The target is peptidyl-prolyl cis-trans isomerase FKBP2.

Target sequence: MRLSWFRVLTVLSICLSAVATATGAEGKRKLQIGVKKRVDHCPIKSRKGDVLHMHYTGKLEDGTEFDSSLPQNQPFVFSLGTGQVIKGWDQGLLGMCEGEKRKLVIPSELGYGERGAPPKIPGGATLVFEVELLKIERRTEL

Starting minibinder: MSLEEMKKYFSKEDLLILVLMVKAKLLQMSPKEIEKAGPYVFFDIINEEPELGRAMEKHFDMAEEFVKKLVKLYKEDRKKFEEILKELLQ

In silico complex, binder last:
């Protein structure tokens, strides 16, 4: 018996449950996070206060690139969850393993809002980031 | 991306699971939610089913674009959406 048949049955059970649980907060677009590359060995996961070293590429929904750390080959370094970056990053980069890659779809409310960041980011823009976590720096308190 | 192109890179079983989960997600969503968040349900699916996420990792962008097509079909040509599902069940 192949394990895939069990997986198909599991998904069918999820479908039946989904029909029964149709409730929701409507109207607001949420942060959507796709784990593009998983890491099997993950002894620590990023949390608020960690200093993260990241590569990133940011694009608009139409694919227009507005920023990237890759041309300079210089990681961006920041403190997570402290307001040094847009809210979509502070929320979307929690629980991330070293070596993990994510794709973030950030609604304007968690990005640059109705103002945008001219000239490259218009007001109301949804932002699409591909990111890679290179290193977590974490302080031990005594 | 056509179903035939997807079959070159992904197993029939993984594609079946993907399409079933897309349908399950869209059934839980209002038409307005589908317009806004529907194209990105692939992210939710691979987070909920990590083995599928690992199977699709090498061709992540291809799978993402296929899901966007599936969502469009669900909205605009439900019959074609169901034909894809029917073919994968065979």
């Amino acid at each position: 018996m192949r394990l895939s048949w069990f997986r198909v049955l599991t998904v069918l059970s999820i479908c039946l449950s989904a029909v029964a649980t149709a409730t929701g907060a409507e109207g607001k677009r949420k942060l959507q996070i796709g784990v593009k590359k998983r890491v099997d060995h993950c002894p620590i996961k990023s949390r608020k206060g960690d200093v993260l070293h990241m590569h990133y590429t940011g694009k608009l929904e139409d694919g227009t690139e507005f920023d990237s750390s890759l041309p300079q080959n210089q990681p961006f370094v920041f403190s997570l969850g402290t307001g040094q970056v847009i809210k979509g990053w502070d929320q979307g980069l929690l629980g991330m393993c070293e070596g993990e890659k994510r794709k973030l779809v950030i609604p304007s409310e968690l990005g640059y809002g109705e103002r945008g960041a001219p000239p490259k980011i218009p007001g109301g823009a949804t932002l699409v980031f591909e990111v890679e976590l290179l290193k977590i720096e974490r302080r031990t308190e005594l | 991306m056509s179903l035939e192109e997807m079959k070159k890179y992904f197993s029939k079983e993984d594609l079946l699971i993907l399409v079933l989960m897309v349908k399950a997600k869209l059934l839980q969503m209002s038409p307005k939610e589908i317009e806004k968040a529907g194209p990105y349900v692939f992210f939710d699916i691979i987070n909920e089913e990590p083995e599928l996420g690992r199977a699709m990792e090498k061709h992540f962008d291809m799978a993402e674009e296929f899901v966007k097509k599936l969502v469009k079909l669900y909205k605009e040509d439900r019959k074609k959406f169901e034909e894809i599902l029917k073919e994968l069940l065979q």

The structures we discuss, and the effect of each substitution, come from computational prediction rather than measurement.

Our first candidate carries L20G, in the binder's second helix, and it scores above the starting design. The leucine rests against target V11 and L12, whereas glycine has no lasting contact. Nearby, binder E13 and L16 let go of target S4 and V8. Farther away, binder D44 gains a hydrogen bond to target Q32, and E57 settles against target K36 and R38. Removing bulk may let the binder sit better elsewhere. This becomes the running best.

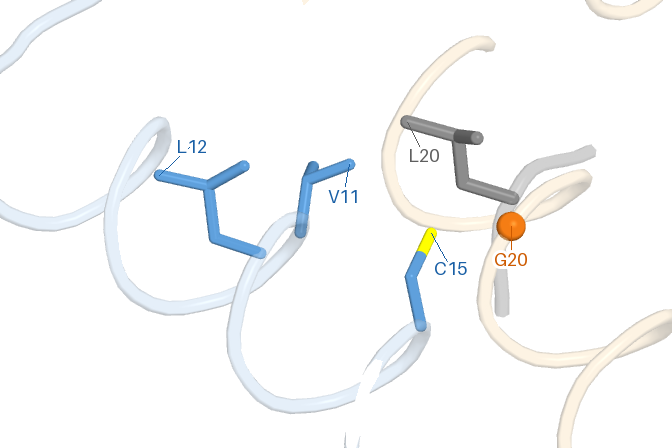
L20G beside target V11, L12 and C15, with the old side chain in gray, the new residue in orange and target residues in blue. Throughout, dashed lines are the polar contacts of just the one model drawn; the text goes by what most predictions agree on, which may be fewer bonds.

With D44L, in the fourth helix, the next candidate is expected to be a weaker binder than the running best. The aspartate forms a salt bridge with target K30 and a hydrogen bond with Q32. Leucine can make neither and only grazes Q32. The likely cost is the loss of these polar partnerships, and we keep D44.

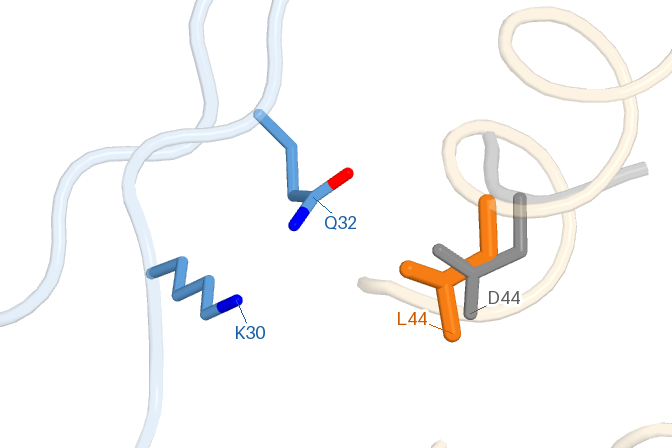
D44L with target K30 and Q32.

Now take A37N, in the third helix, together with E49D, in a loop. The pair scores above the running best. Neither original residue holds a contact with the target. The new asparagine just brushes target K28, while the aspartate lies against target R7 and forms a salt bridge with it. Binder K36 also comes against target R29, and L85 against target C15. The shorter acid may place its charge better for R7, but we cannot divide the credit. Both substitutions go forward.

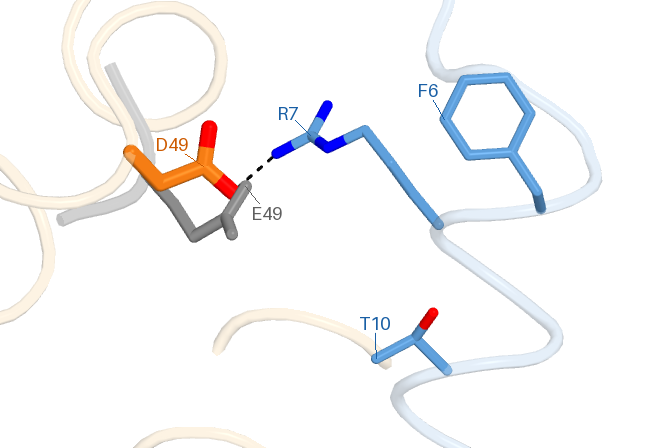
E49D with target F6, R7 and T10.

The next candidate combines K36E, N47D and M56F, and it is expected to be a stronger binder than the running best. Binder K36, in the third helix, puts a positive charge near target R29. Glutamate removes that repulsion and lies along the target loop from G27 to R29. Next door, binder N37 gains hydrogen bonds to target Q32 and the backbone of K30.

In the fourth helix, N47D gives up a hydrogen bond to the backbone of target I33 and leaves only a glancing contact with R38. Position 56, in the fifth helix, has no lasting contact before or after. A better fit to the loop is a plausible explanation, although no substitution is tested alone here. All three join the running best.

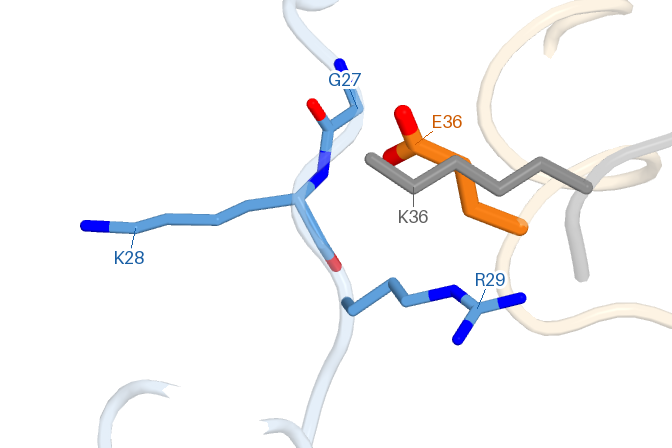
Binder substitution K36E with target G27, K28 and R29.

F43L and F60Y, in the fourth and sixth helices, together score far below the running best. Binder F43 covers a patch of target strand made of Q32, I33, G34, K103 and V105. The smaller leucine no longer reaches V105. Tyrosine at position 60 keeps target K36 but loses G34, and binder E36 slips away from target G27 and K28. Phenylalanine may suit these strand surfaces better, though either substitution could account for the drop. Both phenylalanines stay.

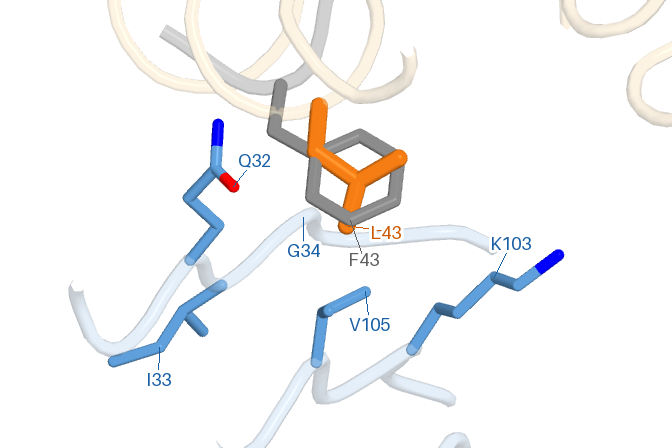
F43L with target Q32, I33, G34, K103 and V105.

Back in the second helix, K23G scores about level with the running best. The lysine only skims target C15, so there is little direct contact for glycine to lose. Some packing disappears elsewhere, including binder L16 on target V11 and binder L85 on target C15, with no clear cost. The substitution is not carried forward.

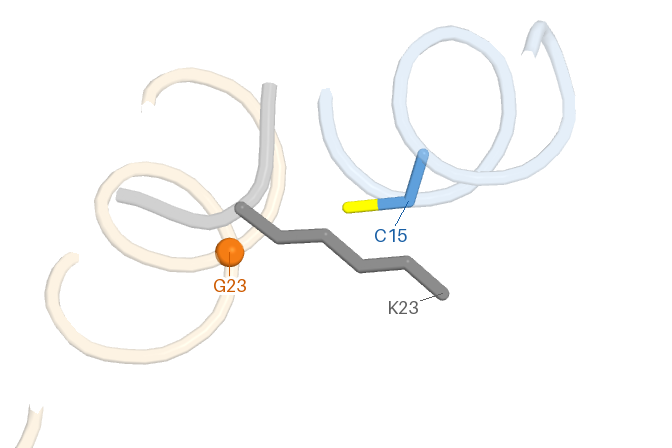
K23G with target C15.

A candidate with E36Q, N37L and P50W is expected to be a weaker binder. Glutamine sits more loosely than glutamate against target G27 to R29. Leucine still leans on target K30, but its side chain cannot make the asparagine's hydrogen bonds to Q32 and the backbone of K28 and K30. In the fifth helix, tryptophan makes fuller contact with target R38 than proline does. The looser hold on the loop probably outweighs that gain, and the running best stands.

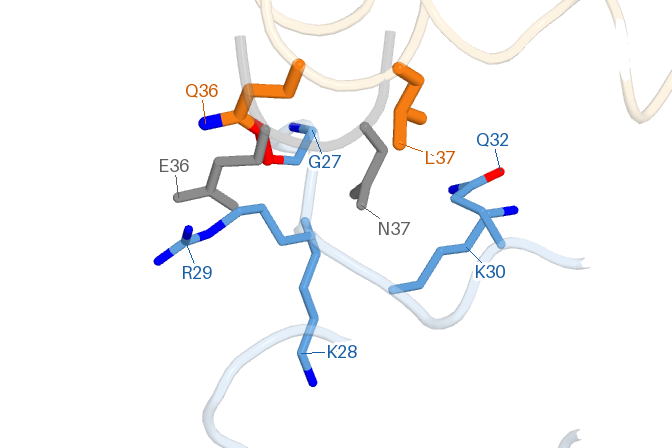
N37L and E36Q with target G27 to K30 and Q32.

Next come I46V and D49Q, which score far below the running best. Position 46, in the fourth helix, hydrogen-bonds to target R38 through its backbone, and valine preserves that bond. Neutral glutamine at position 49 loses the salt bridge to target R7 and finds no replacement. Packing is also lost between binder L16, A24 and R54 and target V11, I14 and R38, respectively. The missing charge is a natural suspect, but the smaller valine may contribute. We take neither.

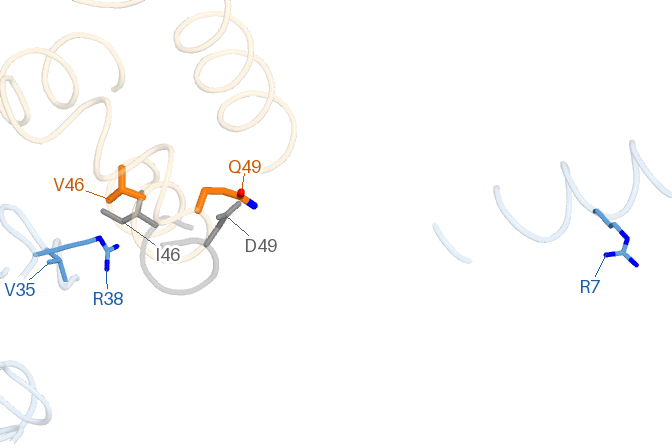
I46V and D49Q with target R7, V35 and R38.

With A24H, in the second helix, predicted binding is essentially unchanged. Alanine tucks against target I14, while the larger histidine finds no stable partner. That small contact appears dispensable, but with nothing gained, the running best keeps its alanine.

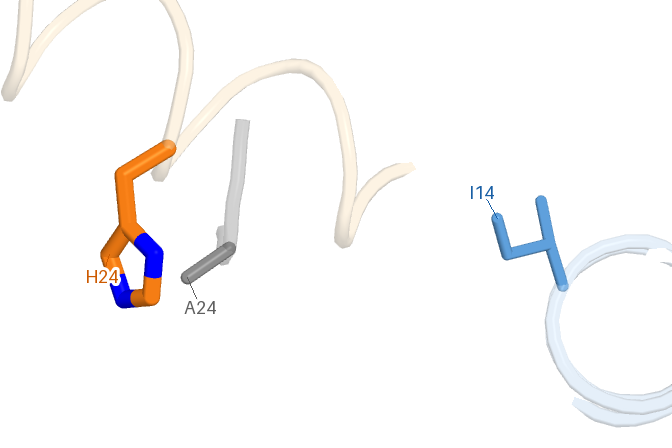
A24H with target I14.

Combining A24E, N37Y and R54K gives a candidate that is expected to be a much weaker binder. Glutamate at position 24 hardly reaches the hydrophobic target I14. Tyrosine spreads over the target loop and hydrogen-bonds to the backbone of K28 and R29, but the asparagine's bonds to K30 and Q32 are gone. In the fifth helix, binder R54 lies against target R38 and forms a salt bridge with D40. Lysine keeps the charge yet holds neither contact, perhaps because it lacks arginine's reach and broad, flat tip. Any of these losses could matter, and all three substitutions are dropped.

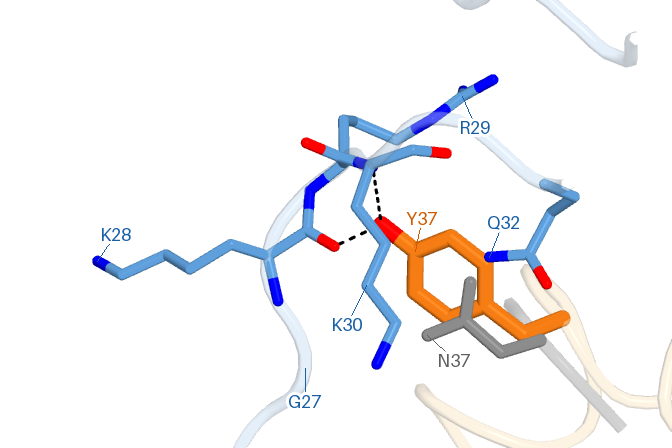
N37Y with target G27 to K30 and Q32.

N37Y appears next with L27E and I46M, and this combination scores far below the running best. Binder L27, in the second helix, makes a hydrophobic contact with target A20 that the charged glutamate loses. Tyrosine bonds to the backbone of target K28 but again lacks the bonds to K30 and Q32. Methionine retains the backbone hydrogen bond to target R38. Two large drops now share N37Y, which casts suspicion on it without isolating it. The running best is unchanged.

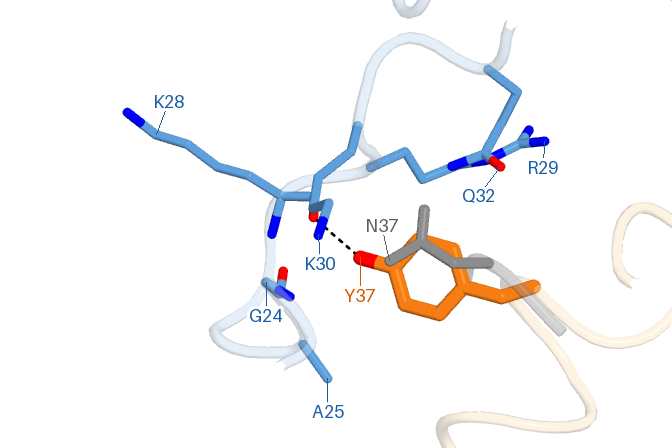
N37Y with target G24, A25, K28 to K30 and Q32.

For Y40F, P50D and G53E together, the prediction is a much weaker binder. Binder Y40, in a loop, rests on target Q32 and V105. Phenylalanine, lacking the hydroxyl, rests on target E61 and V105 and bonds to Q32 through its backbone. In the fifth helix, aspartate loses the proline's faint contact with target R38, while E53 adds a salt bridge to R38 and touches V35. The whole binder also shifts, losing packing at target V11, I14 and G27. The new contacts may come at the expense of the overall fit, and none of these substitutions is kept.

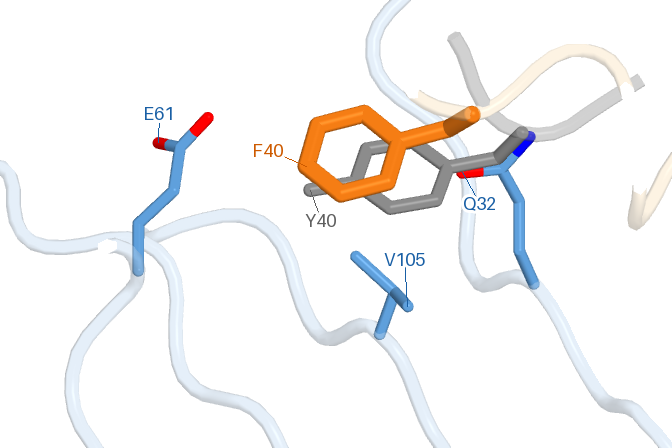
Y40F with target Q32, E61 and V105.

Now consider N37L alone, which scores below the running best. The asparagine's hydrogen bonds to target K28, K30 and Q32 give way to glancing contacts, and neighboring binder E36 loses its hold on target G27 to R29. Here we can assign the effect to one position. Leucine is similar in size, so the amide's ability to pair with polar groups is probably what matters. N37 stays.

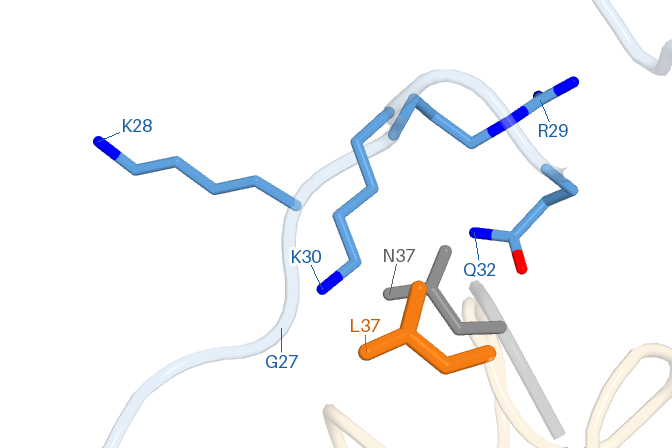
N37L with target G27 to K30 and Q32.

E13P, in the second helix, scores about the same as the running best. Glutamate lies against target V8, whereas proline meets M1 and L3 at the target's amino terminus. Proline often disrupts helices, but it seems tolerated here, exchanging one contact for others without a clear benefit. We retain E13.

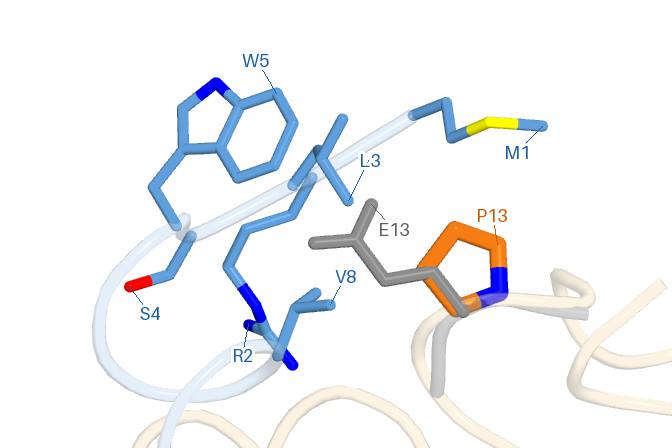
E13P with target M1 to W5 and V8.

With E36P, expected binding is on a par with the running best. Proline keeps contact with target G27 and R29, though not K28, and it has no charge. A negative charge therefore appears unnecessary here. If K36E helped earlier, it may have done so by removing the lysine's repulsion. E36 remains in place.

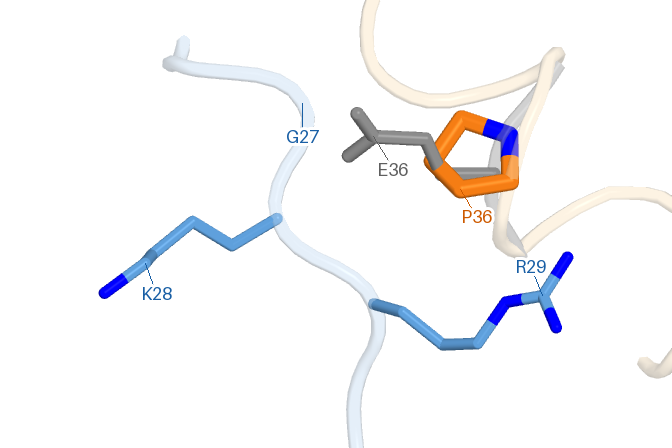
E36P with target G27, K28 and R29.

The candidate carrying L52Y, in the fifth helix, is expected to be a weaker binder. Leucine only grazes target R7 and tyrosine only grazes R2, so the direct contacts explain little. However, neighboring binder E51 loses its salt bridge to target R7, and binder E57 comes off target K36. The bulkier ring may disturb its neighbors, and we keep the leucine.

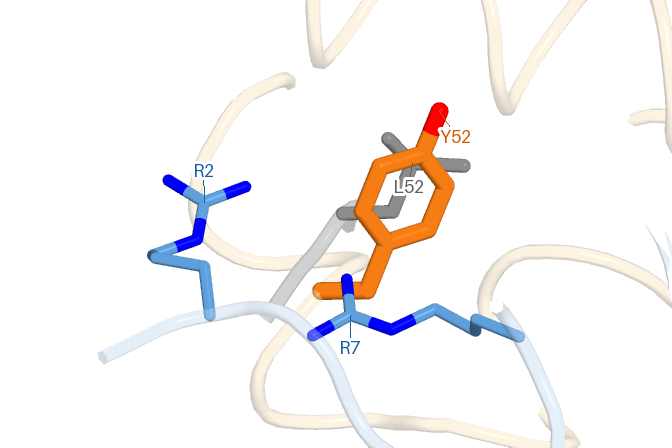
L52Y with target R2 and R7.

The best design overall is therefore the fourth candidate, carrying L20G, K36E, A37N, N47D, E49D and M56F. It scores far above the starting design, and its interface is predicted with confidence.

Its sequence: MSLEEMKKYFSKEDLLILVGMVKAKLLQMSPKEIEENGPYVFFDIIDEDPELGRAFEKHFDMAEEFVKKLVKLYKEDRKKFEEILKELLQ

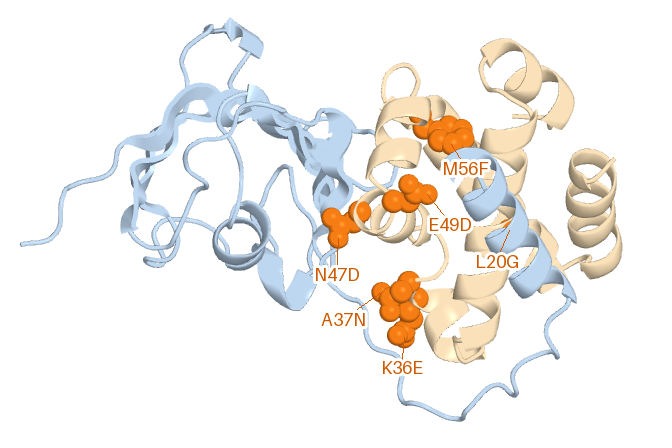
The final complex, with the target in pale blue, the binder in pale orange and side chains that differ from the start as orange spheres.

So what does this target want from a binder? Along its loop from G27 to K30 and the nearby Q32, the predictions favor a compact hydrogen-bonding asparagine at binder position 37. Beside it, position 36 accepts glutamate or proline, and a positive charge facing target R29 is probably best avoided. Over the target's strands, the favored design uses the aromatic rings of Y40, F43 and F60, although these are changed only in combination with other substitutions.

The predictions also favor matched charges: aspartate at binder position 44 near target K30 and Q32 and, on less direct evidence, D49 and E51 at target R7 and R54 at target D40. Binder D61 and E64 pair with target K36 and K103, but are never varied. Against the target's hydrophobic helix, binder L16, I17, L85 and L89 supply nonpolar packing, while position 20 does better as glycine than as leucine. Avoid leucine in place of the polar side chains at positions 37 and 44, avoid tyrosine at 52, and be wary of new contacts that come with a shift of the whole binder.